The target is a sulfotransferase family protein from Synechococcus sp. ROS8604.

Target sequence: MREKLKDLYYKRKLENLNNDLVFIHVPKAGGTYLRSQLNNYLNVYIDDWHEIKLHHLNSRQKAIVCLRDPIKRFESAFYSKLHMKQNLNNKESELYMRYPDVNEFTKELIANPSIVQKYCWGNRSVPMLSRYSRLSYWFGSIRQIKKNRSKILNVIRTEYIDLDLKDIYDLYGIVPDNIKWKKNKKPESKYPKLSESNINYLKSYLAEEYQISNYLLSSFNKHSYSNTLTDENRL

Starting minibinder sequence: MKTEEEIIEEVIKKFEEIDEKYKNGGDISDKEHKELYELLKELAKGKEDKDEFLDEFSKTRNPYDLFDILNDVLD

Predicted starting complex, target first:
């Protein structure tokens, strides 16, 4: 997809920043907690619009990235407006009336993949699902990530934000005051979880997401070196 | 007659102002929306789907949606 206007805008914005660190904010990947912690000891530009991409960074800047298991990210995106009790527009109301839970949506996705164009493509067409876009939107292909390797400082795992953030502190010689290890306590979801059969389908459907996520984690998260995502339980 | 590059620069300048305003709790004004709409009309001239772009633009005040529409018309 061409993004001539957006590329021009964000490259200029980043060029004018004093920040050497940029948080590329992938939605539904734990970014809310991380963004609340990033500037306790660092000077990070935080992208709240989910639009800054790896290739937008100039040569002085490095990205901090937070990643979540692609299947869990897909599930989180589907329920996002329901979890946050946000007002639903007509398309969102239609979506949840037709597909009361993520399993119903996934069954239709299997039977008719073109519903992605109605509900799951871009950030214009389905506002509640606009946060679920492909990792290639921010990072490009693996070849493009390799070209831009020097622009990536660190990749943080959603489940271990405080531990992985410590790795960044160590790079800068920062000793944070009393670390309070608050495990992210997930509220119990009242919404159905994905079935095993739908998970198996989604592994194939999200294969590119796993390829990019595995590459980023194995390359830029020291706790994930030698990990593979052929076993989805590792992320 | 403005070139495409001149229109793009005007859009960028307007969004720099709108983005800063939005961060401070402000909303896009009716004047700003109308000015961007006129720029969209210029960019959409001669396109088969111009009416779809214009209709989509008129239905939202969300600056992010507006920026997406302006970006997509430039494909």
């Amino acid at each position: 997809m061409r993004e001539k206007l957006k590329d021009l805008y964000y490259k200029r914005k980043l060029e004018n920043l004093n920040n050497d660190l940029v948080f590329i904010h992938v939605p539904k990947a734990g970014g809310t907690y991380l963004r609340s912690q990033l500037n306790n000891y660092l000077n990070v530009y935080i992208d709240d619009w989910h639009e800054i991409k790896l290739h937008h960074l100039n040569s002085r800047q490095k990205a901090i990235v937070c990643l979540r298991d692609p299947i869990k990210r897909f599930e989180s995106a589907f329920y996002s407006k329901l979890h946050m009790k946000q007002n639903l527009n007509n398309k969102e109301s239609e979506l949840y009336m037709r597909y009361p839970d993520v399993n119903e949506f996934t069954k239709e996705l299997i039977a008719n993949p073109s519903i992605v164009q109605k509900y799951c493509w871009g950030n214009r067409s389905v506002p509640m699902l606009s946060r679920y876009s492909r990792l290639s939107y921010w990072f490009g292909s693996i070849r493009q990530i390799k070209k831009n390797r020097s622009k990536i400082l660190n990749v943080i795992r959603t489940e271990y934000i405080d531990l992985d953030l410590k790795d960044i502190y160590d790079l800068y010689g920062i000793v944070p005051d009393n670390i309070k290890w608050k495990k992210n306590k997930k509220p119990e979801s009242k919404y159905p979880k994905l079935s095993e059969s739908n998970i198996n389908y989604l592994k194939s459907y999200l294969a590119e997401e796993y390829q990019i996520s595995n590459y980023l984690l194995s390359s830029f998260n020291k706790h994930s070196y030698s990990n593979t995502l052929t076993d989805e339980n590792r992320l | 007659m403005k070139t495409e590059e001149e229109i793009i620069e005007e859009v960028i300048k307007k969004f720099e102002e709108i983005d800063e305003k939005y961060k401070n709790g402000g909303d896009i004004s009716d004047k700003e929306h109308k000015e961007l709409y006129e720029l969209l009309k210029e960019l959409a001239k001669g396109k088969e789907d111009k009416d779809e772009f214009l209709d989509e633009f008129s239905k939202t005040r969300n600056p992010y949606d507006l920026f997406d529409i302006l970006n997509d018309v430039l494909d």

All structures are computed, and so is every judgment that a mutation strengthens, weakens or preserves binding; nothing is measured.

F15L/Y64F/F67Y is predicted to be strongly unfavorable for binding. In the starting design, F67 on binder helix 4 rests against target L5, K6 and Y9, its neighbor Y64 lies on target W49, and F15 on helix 1 grazes target Y9. The variant cannot be placed reliably on the target, so its own contacts are unknown. A hydroxyl added at position 67 could be hard to accommodate among the surrounding side chains, but the other mutations may contribute. The starting design remains the parent sequence, the best so far and the basis for the next variant.

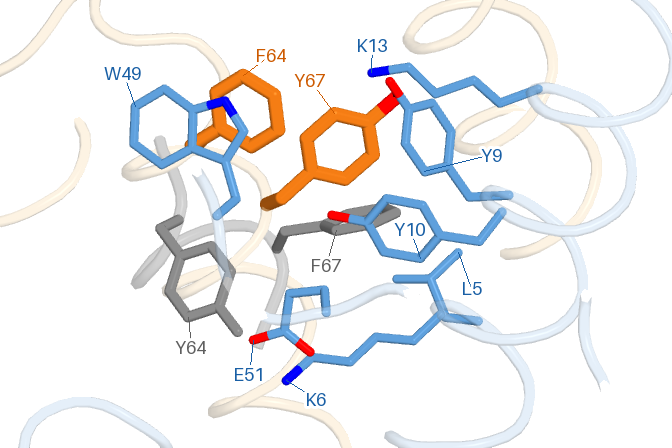
Binder mutations F67Y and Y64F near target L5, K6, Y9 and W49, with old side chains in gray, new ones in orange and target residues in blue. The close-ups each come from a single predicted structure, whose polar contacts are dashed; the description keeps to bonds found in a majority of the models.

For D19L/K23S/L74R, the prediction is a neutral change. On binder helix 1, position 19 trades a salt bridge with target K13 for packing on target Y9, while the loop mutation K23S removes a positive charge near that same lysine. R74 hydrogen-bonds to the backbone of target E3 but brings like charge close to target R2. Binder E4 switches its salt bridge from target K4 to R2, and some nearby packing is lost. Gains and losses may cancel, and the parent sequence is retained.

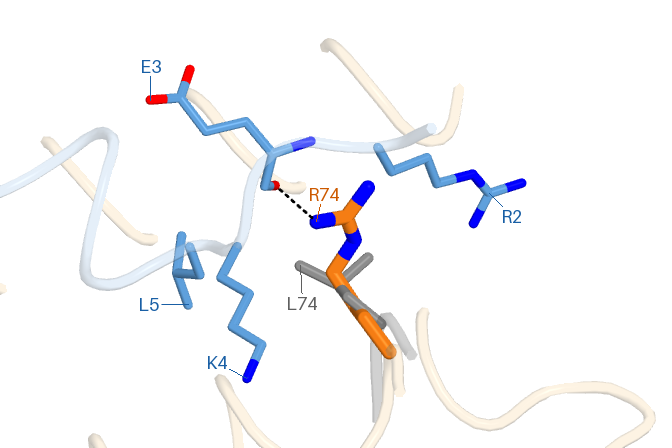
Binder mutation L74R beside target R2, E3, K4 and L5.

D65L/D68H/D75E probably binds more loosely than the parent sequence, according to the model, and is not kept. Binder D65 and D75 have little or no contact with the target, whereas D68 on helix 4 forms a salt bridge with target K6, hydrogen-bonds to N123 and lies against R124. No dependable pose emerges. Losing a carboxylate between basic target residues is a plausible cause, even though it also relieves the proximity to target E51.

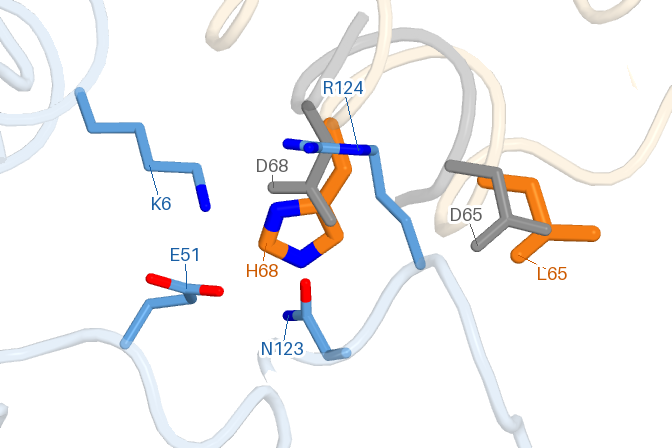
D68H and D65L, overlaid on the parent pose, with target K6, E51, N123 and R124.

Compared with the parent sequence, the E9A/N62K/F67Y variant ranks far lower for predicted binding and is discarded. E9A removes the helix 1 carboxylate that pairs with target R12, and N62K adds a charge to a binder loop at the edge of target W49. The binding geometry is unresolved. F67Y now appears in another severe decline, which casts suspicion on tyrosine here without isolating its effect.

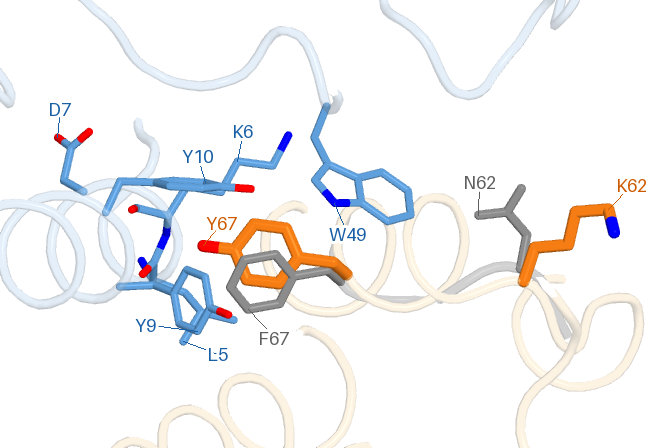
F67Y and N62K, overlaid on the parent pose, near target L5, K6, Y9 and W49.

D19H/L74S/D75Q is computed to be favorable and becomes the parent sequence. Binder position 19 gives up its salt bridge with target K13, but the histidine hydrogen-bonds to target Y9 and packs against both Y9 and W49. A compact ring with polar nitrogens seems well suited to this aromatic surface. Binder K23 also ceases to sit close to target K13. Positions 74 and 75, at the binder's C-terminus, make only slight contact before and after, so H19 is the likeliest contributor.

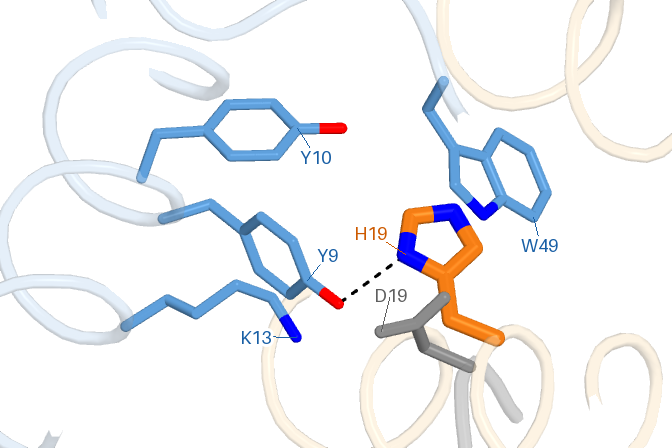
Binder mutation D19H among target Y9, Y10, K13 and W49.

In summary, I12L/F15V/F67M is a large predicted setback, and it is not adopted. The binder docks in a different orientation. Its position 12 moves from target L5, L8 and Y9 to K6 and Y9, position 15 moves from Y9 to W49, and position 67 leaves L5, K6 and Y9 for W49 and E51. All the replacements are hydrophobic, which suggests that side-chain shape, as well as nonpolar character, holds the binder in register on the target helix.

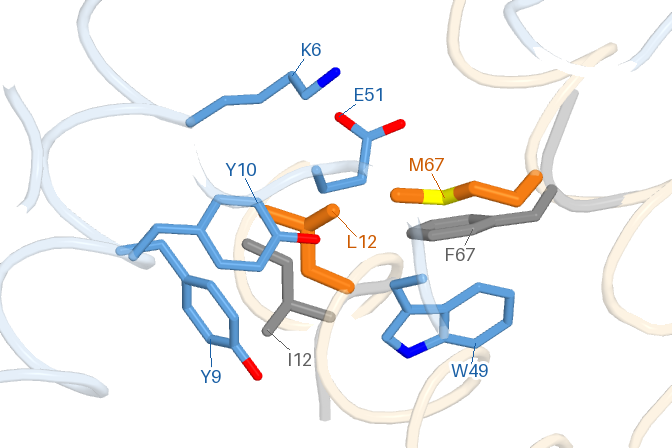
F67M and I12L, with the parent binder overlaid on the new pose, near target K6, Y9, W49 and E51.

E9K/D65K/N71L is expected to bind much more loosely than the parent sequence and is dropped. Binder N71, on helix 4, hydrogen-bonds to the backbone of target L5 and K6, as a side-chain amide can and leucine cannot. The new lysines replace acids near target R12 and R124, potentially turning attraction into repulsion. With no trustworthy pose, these explanations cannot be separated.

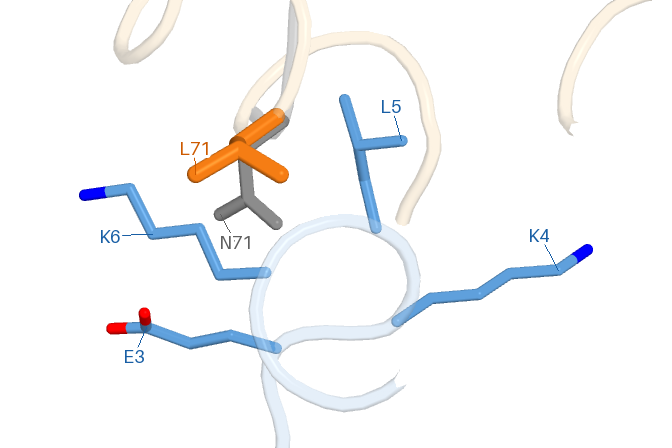
N71L, overlaid on the parent pose, beside target E3, K4, L5 and K6.

Against the parent sequence, F15L/P63H/N71E ranks much lower in computed binding and is rejected. The binder loses the phenyl ring bordering target Y9, the proline that sits on target W49 and, again, the asparagine that meets the target backbone. Glutamate can accept hydrogen bonds, but it is longer and charged, and may not reproduce the geometry of N71. The model finds no convincing placement with which to test this idea.

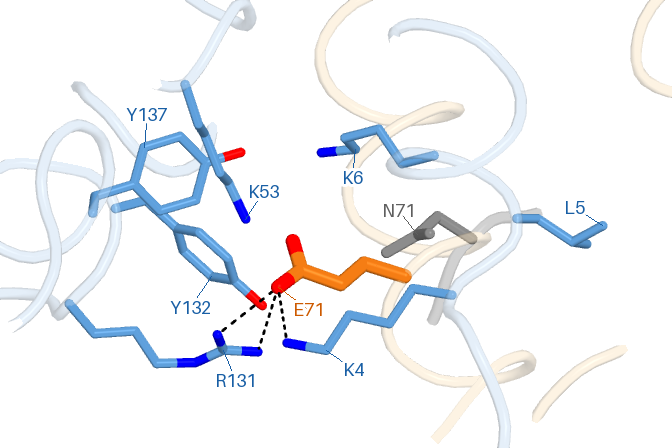
Binder mutation N71E with target K4, L5, K6, K53, R131, Y132 and Y137.

E16L/F67L has a favorable predicted effect, and both mutations are carried forward. On binder helix 1, L16 keeps the contact with target Y9 and extends it to K13, whose long aliphatic stem offers a nonpolar surface. L67 preserves the packing on target L5, K6 and Y9 and adds Y10. Binder I8 and I12 also gain contact with target L5 and R12, respectively. The leucines may let both binder helices settle more closely on the target, although their separate contributions are unknown.

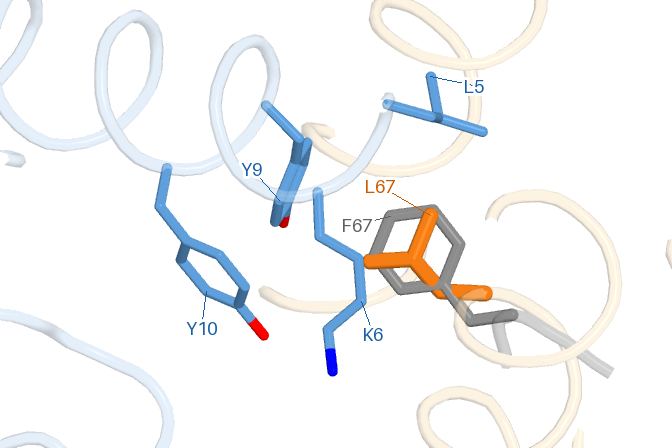
Binder mutation F67L against target L5, K6, Y9 and Y10.

Taken together, E9Y/L67W/N71A amounts to a computed setback, leaving the parent sequence unchanged. Binder Y9 only brushes target R12, where glutamate makes a salt bridge. A71 still packs on target L5 and K6 but cannot hydrogen-bond to their backbone. W67 reaches target W49 and hydrogen-bonds to E51, yet loses Y10, and the contacts just gained by binder I8 and I12 disappear. The added reach of tryptophan apparently does not offset these losses.

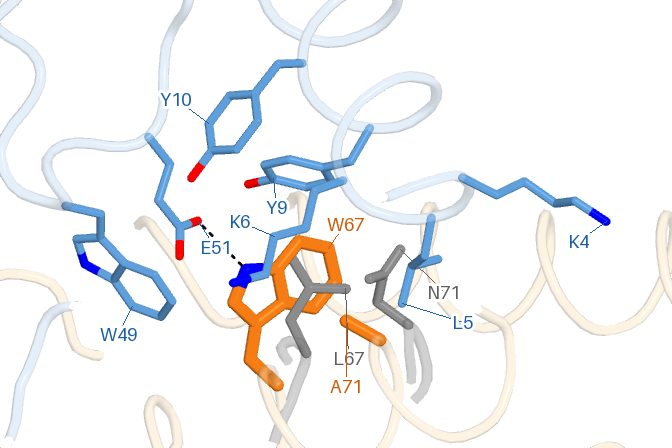
L67W and N71A near target L5, K6, Y9, Y10, W49 and E51.

The model marks L16W/D68R as probably a looser binder than the parent sequence, which is retained. Binder W16 spreads over target Y9, R12, K13 and N16, but the pose shifts. R68 lies on target W49, without the salt bridge to K6 or the packing on R124 that aspartate provides. Target R124 also loses its salt bridges with binder E56 and D72 and its contact with I69. Charge reversal beside this basic patch plausibly outweighs the broader contact at position 16.

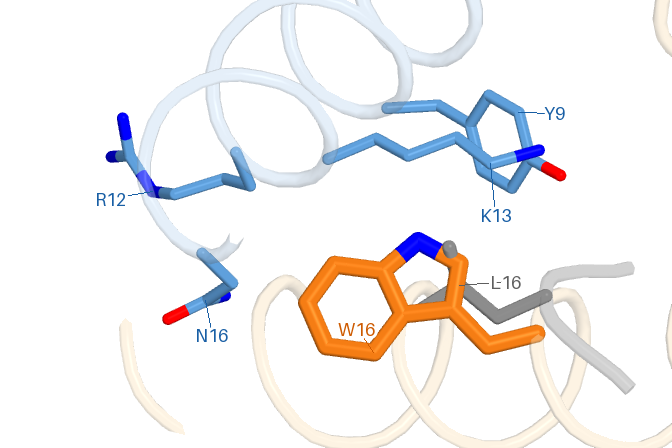
Binder mutation L16W over target Y9, R12, K13 and N16.

Relative to the parent sequence, H19F/I69Y/S74F ranks far lower for modelled binding and is set aside. Phenylalanine keeps a ring at binder position 19 but cannot form the hydrogen bond to target Y9. The other mutations put bulky aromatics on helix 4, where I69 touches target R124 and S74 touches target L5. Either crowding or the missing hydrogen bond could be responsible, as the variant has no well-defined pose.

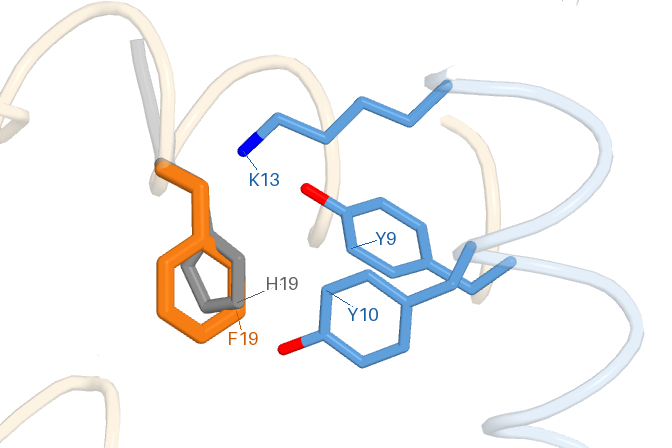
H19F, overlaid on the parent pose, beside target Y9, Y10 and K13.

E4A/H19W/D68Y is predicted to be unfavorable and is not retained. Binder position 4 has no stable target contact in either form. W19 packs on target K13 and Y45 instead of hydrogen-bonding to Y9, and the hydrogen bond from the backbone of binder F15 to target Y9 also vanishes. Y68 merely skims target K6, E51 and G122, with no salt bridge, while binder I69 loses target R124. Both large rings appear to displace specific polar interactions.

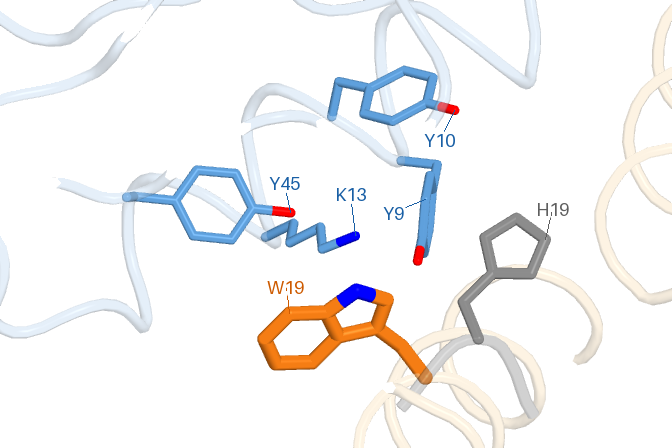
Binder mutation H19W near target Y9, Y10, K13 and Y45.

The net prediction for V11E/L16F/Y64F is a major setback, so the parent sequence stands. V11E places a carboxylate where binder helix 1 packs on target L5, a poor partner for a charge. L16F enlarges the side chain against target Y9 and K13, and Y64F removes a hydroxyl beside target W49. The complex is not modelled with any certainty. Burial of the new charge is a reasonable but unproven explanation.

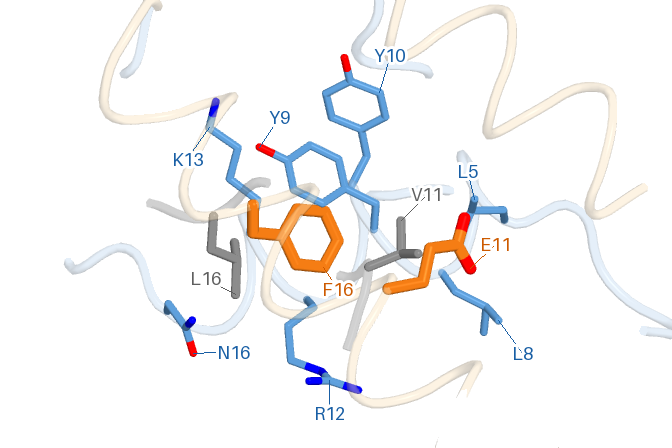
L16F and V11E, overlaid on the parent pose, along target L5, L8, Y9, R12 and K13.

E4R/Y64K/D72E is expected to bind more tightly than the parent sequence and replaces it. Binder K64 still packs on target W49 and adds a hydrogen bond to its backbone. Lysine can lay its aliphatic portion against a ring while presenting an amine to a carbonyl, which may explain the gain. The other contacts do not readily account for it: binder R4 now packs on target R2 despite their like charges, and E72 only grazes target R124, losing the salt bridge made by D72.

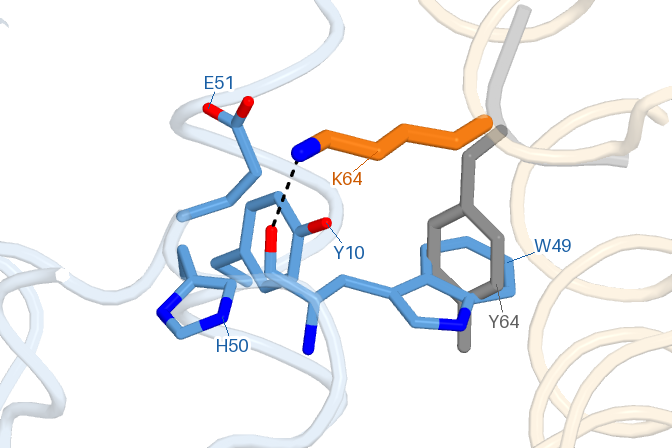
Binder mutation Y64K beside target Y10, W49, H50 and E51.

Measured against the parent sequence in the model, H19I/D65Y ranks far lower for binding and is not taken forward. Binder H19 hydrogen-bonds to target Y9 and packs on Y9, K13 and W49, whereas isoleucine offers neither a ring nor a polar group. D65Y removes an acid at the fringe of target R124. No reliable pose is obtained. The earlier D19L variant is neutral in a different background, so a nonpolar residue at position 19 need not be disruptive by itself.

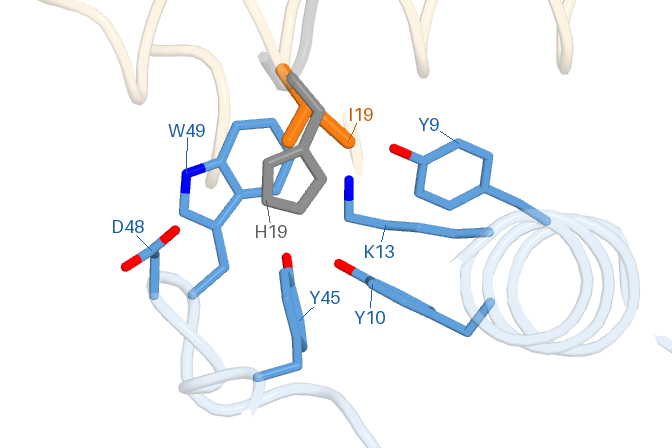
H19I, overlaid on the parent pose, among target Y9, K13, Y45 and W49.

K23E/L67E/E72D is computed to be strongly unfavorable and is discarded. Binder K23 and E72 are peripheral, lightly touching target D48 and W49, and R124, respectively, and E72D restores a residue present in earlier parents. L67E, by contrast, puts a charge into the packing against target K6, Y9 and Y10. Desolvating that carboxylate is the likeliest cost, perhaps with repulsion between binder E23 and target D48, although the pose is too uncertain to confirm either.

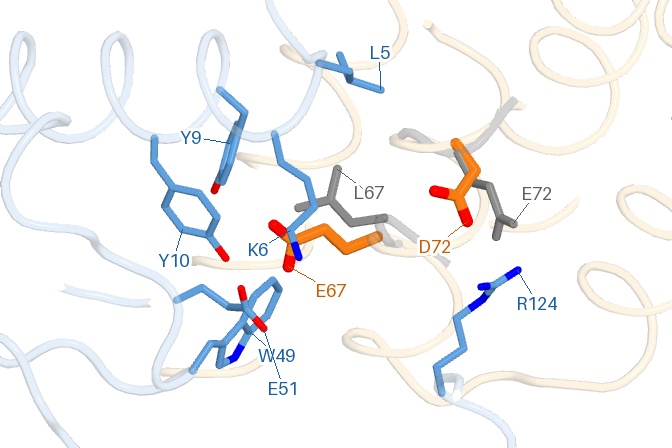
L67E and E72D, overlaid on the parent pose, near target K6, Y9, Y10 and R124.

The best design overall carries E4R/E16L/D19H/Y64K/F67L/D72E/L74S/D75Q. Its interface is modelled with confidence, and its predicted binding is far better than that of the starting design.

Final sequence: MKTREEIIEEVIKKFLEIHEKYKNGGDISDKEHKELYELLKELAKGKEDKDEFLDEFSKTRNPKDLLDILNEVSQ

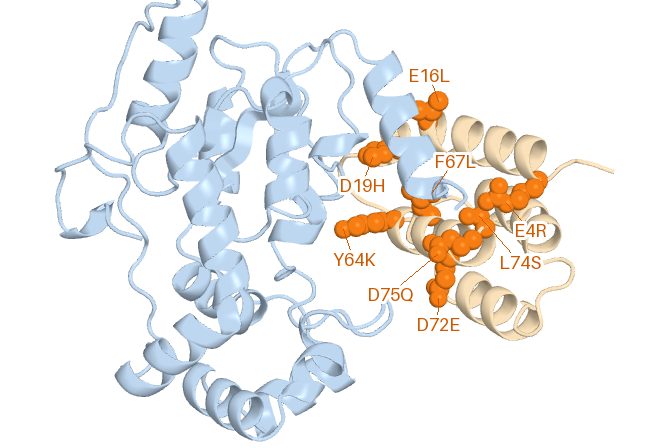
The final complex, with the target in pale blue, the binder in pale orange and side chains that differ from the start as orange spheres.

The predictions favor a binder whose helices 1 and 4 fit closely against the target helix from L5 to K13, with further contacts at W49 and R124. Because mutations are always combined, the preferences at individual positions remain inferences. Binder I8, V11, I12 and F15 supply nonpolar packing along target L5, L8 and Y9, and leucines at binder positions 16 and 67 extend it to target K13 and Y10. The favored polar residues are histidine at 19 for target Y9, asparagine at 71 for the backbone of target L5 and K6, and lysine at 64, beside P63, for target W49. Acids at binder positions 9, 68 and 56 pair with target R12, K6 and R124, respectively.

The predictions disfavor charges at binder positions 11 and 67, large rings in place of L16, H19 or L67, smaller side chains at 15, and replacement of D68 or N71. Across these variants, well-fitted packing with specific hydrogen bonds and salt bridges fares better in the models than added bulk.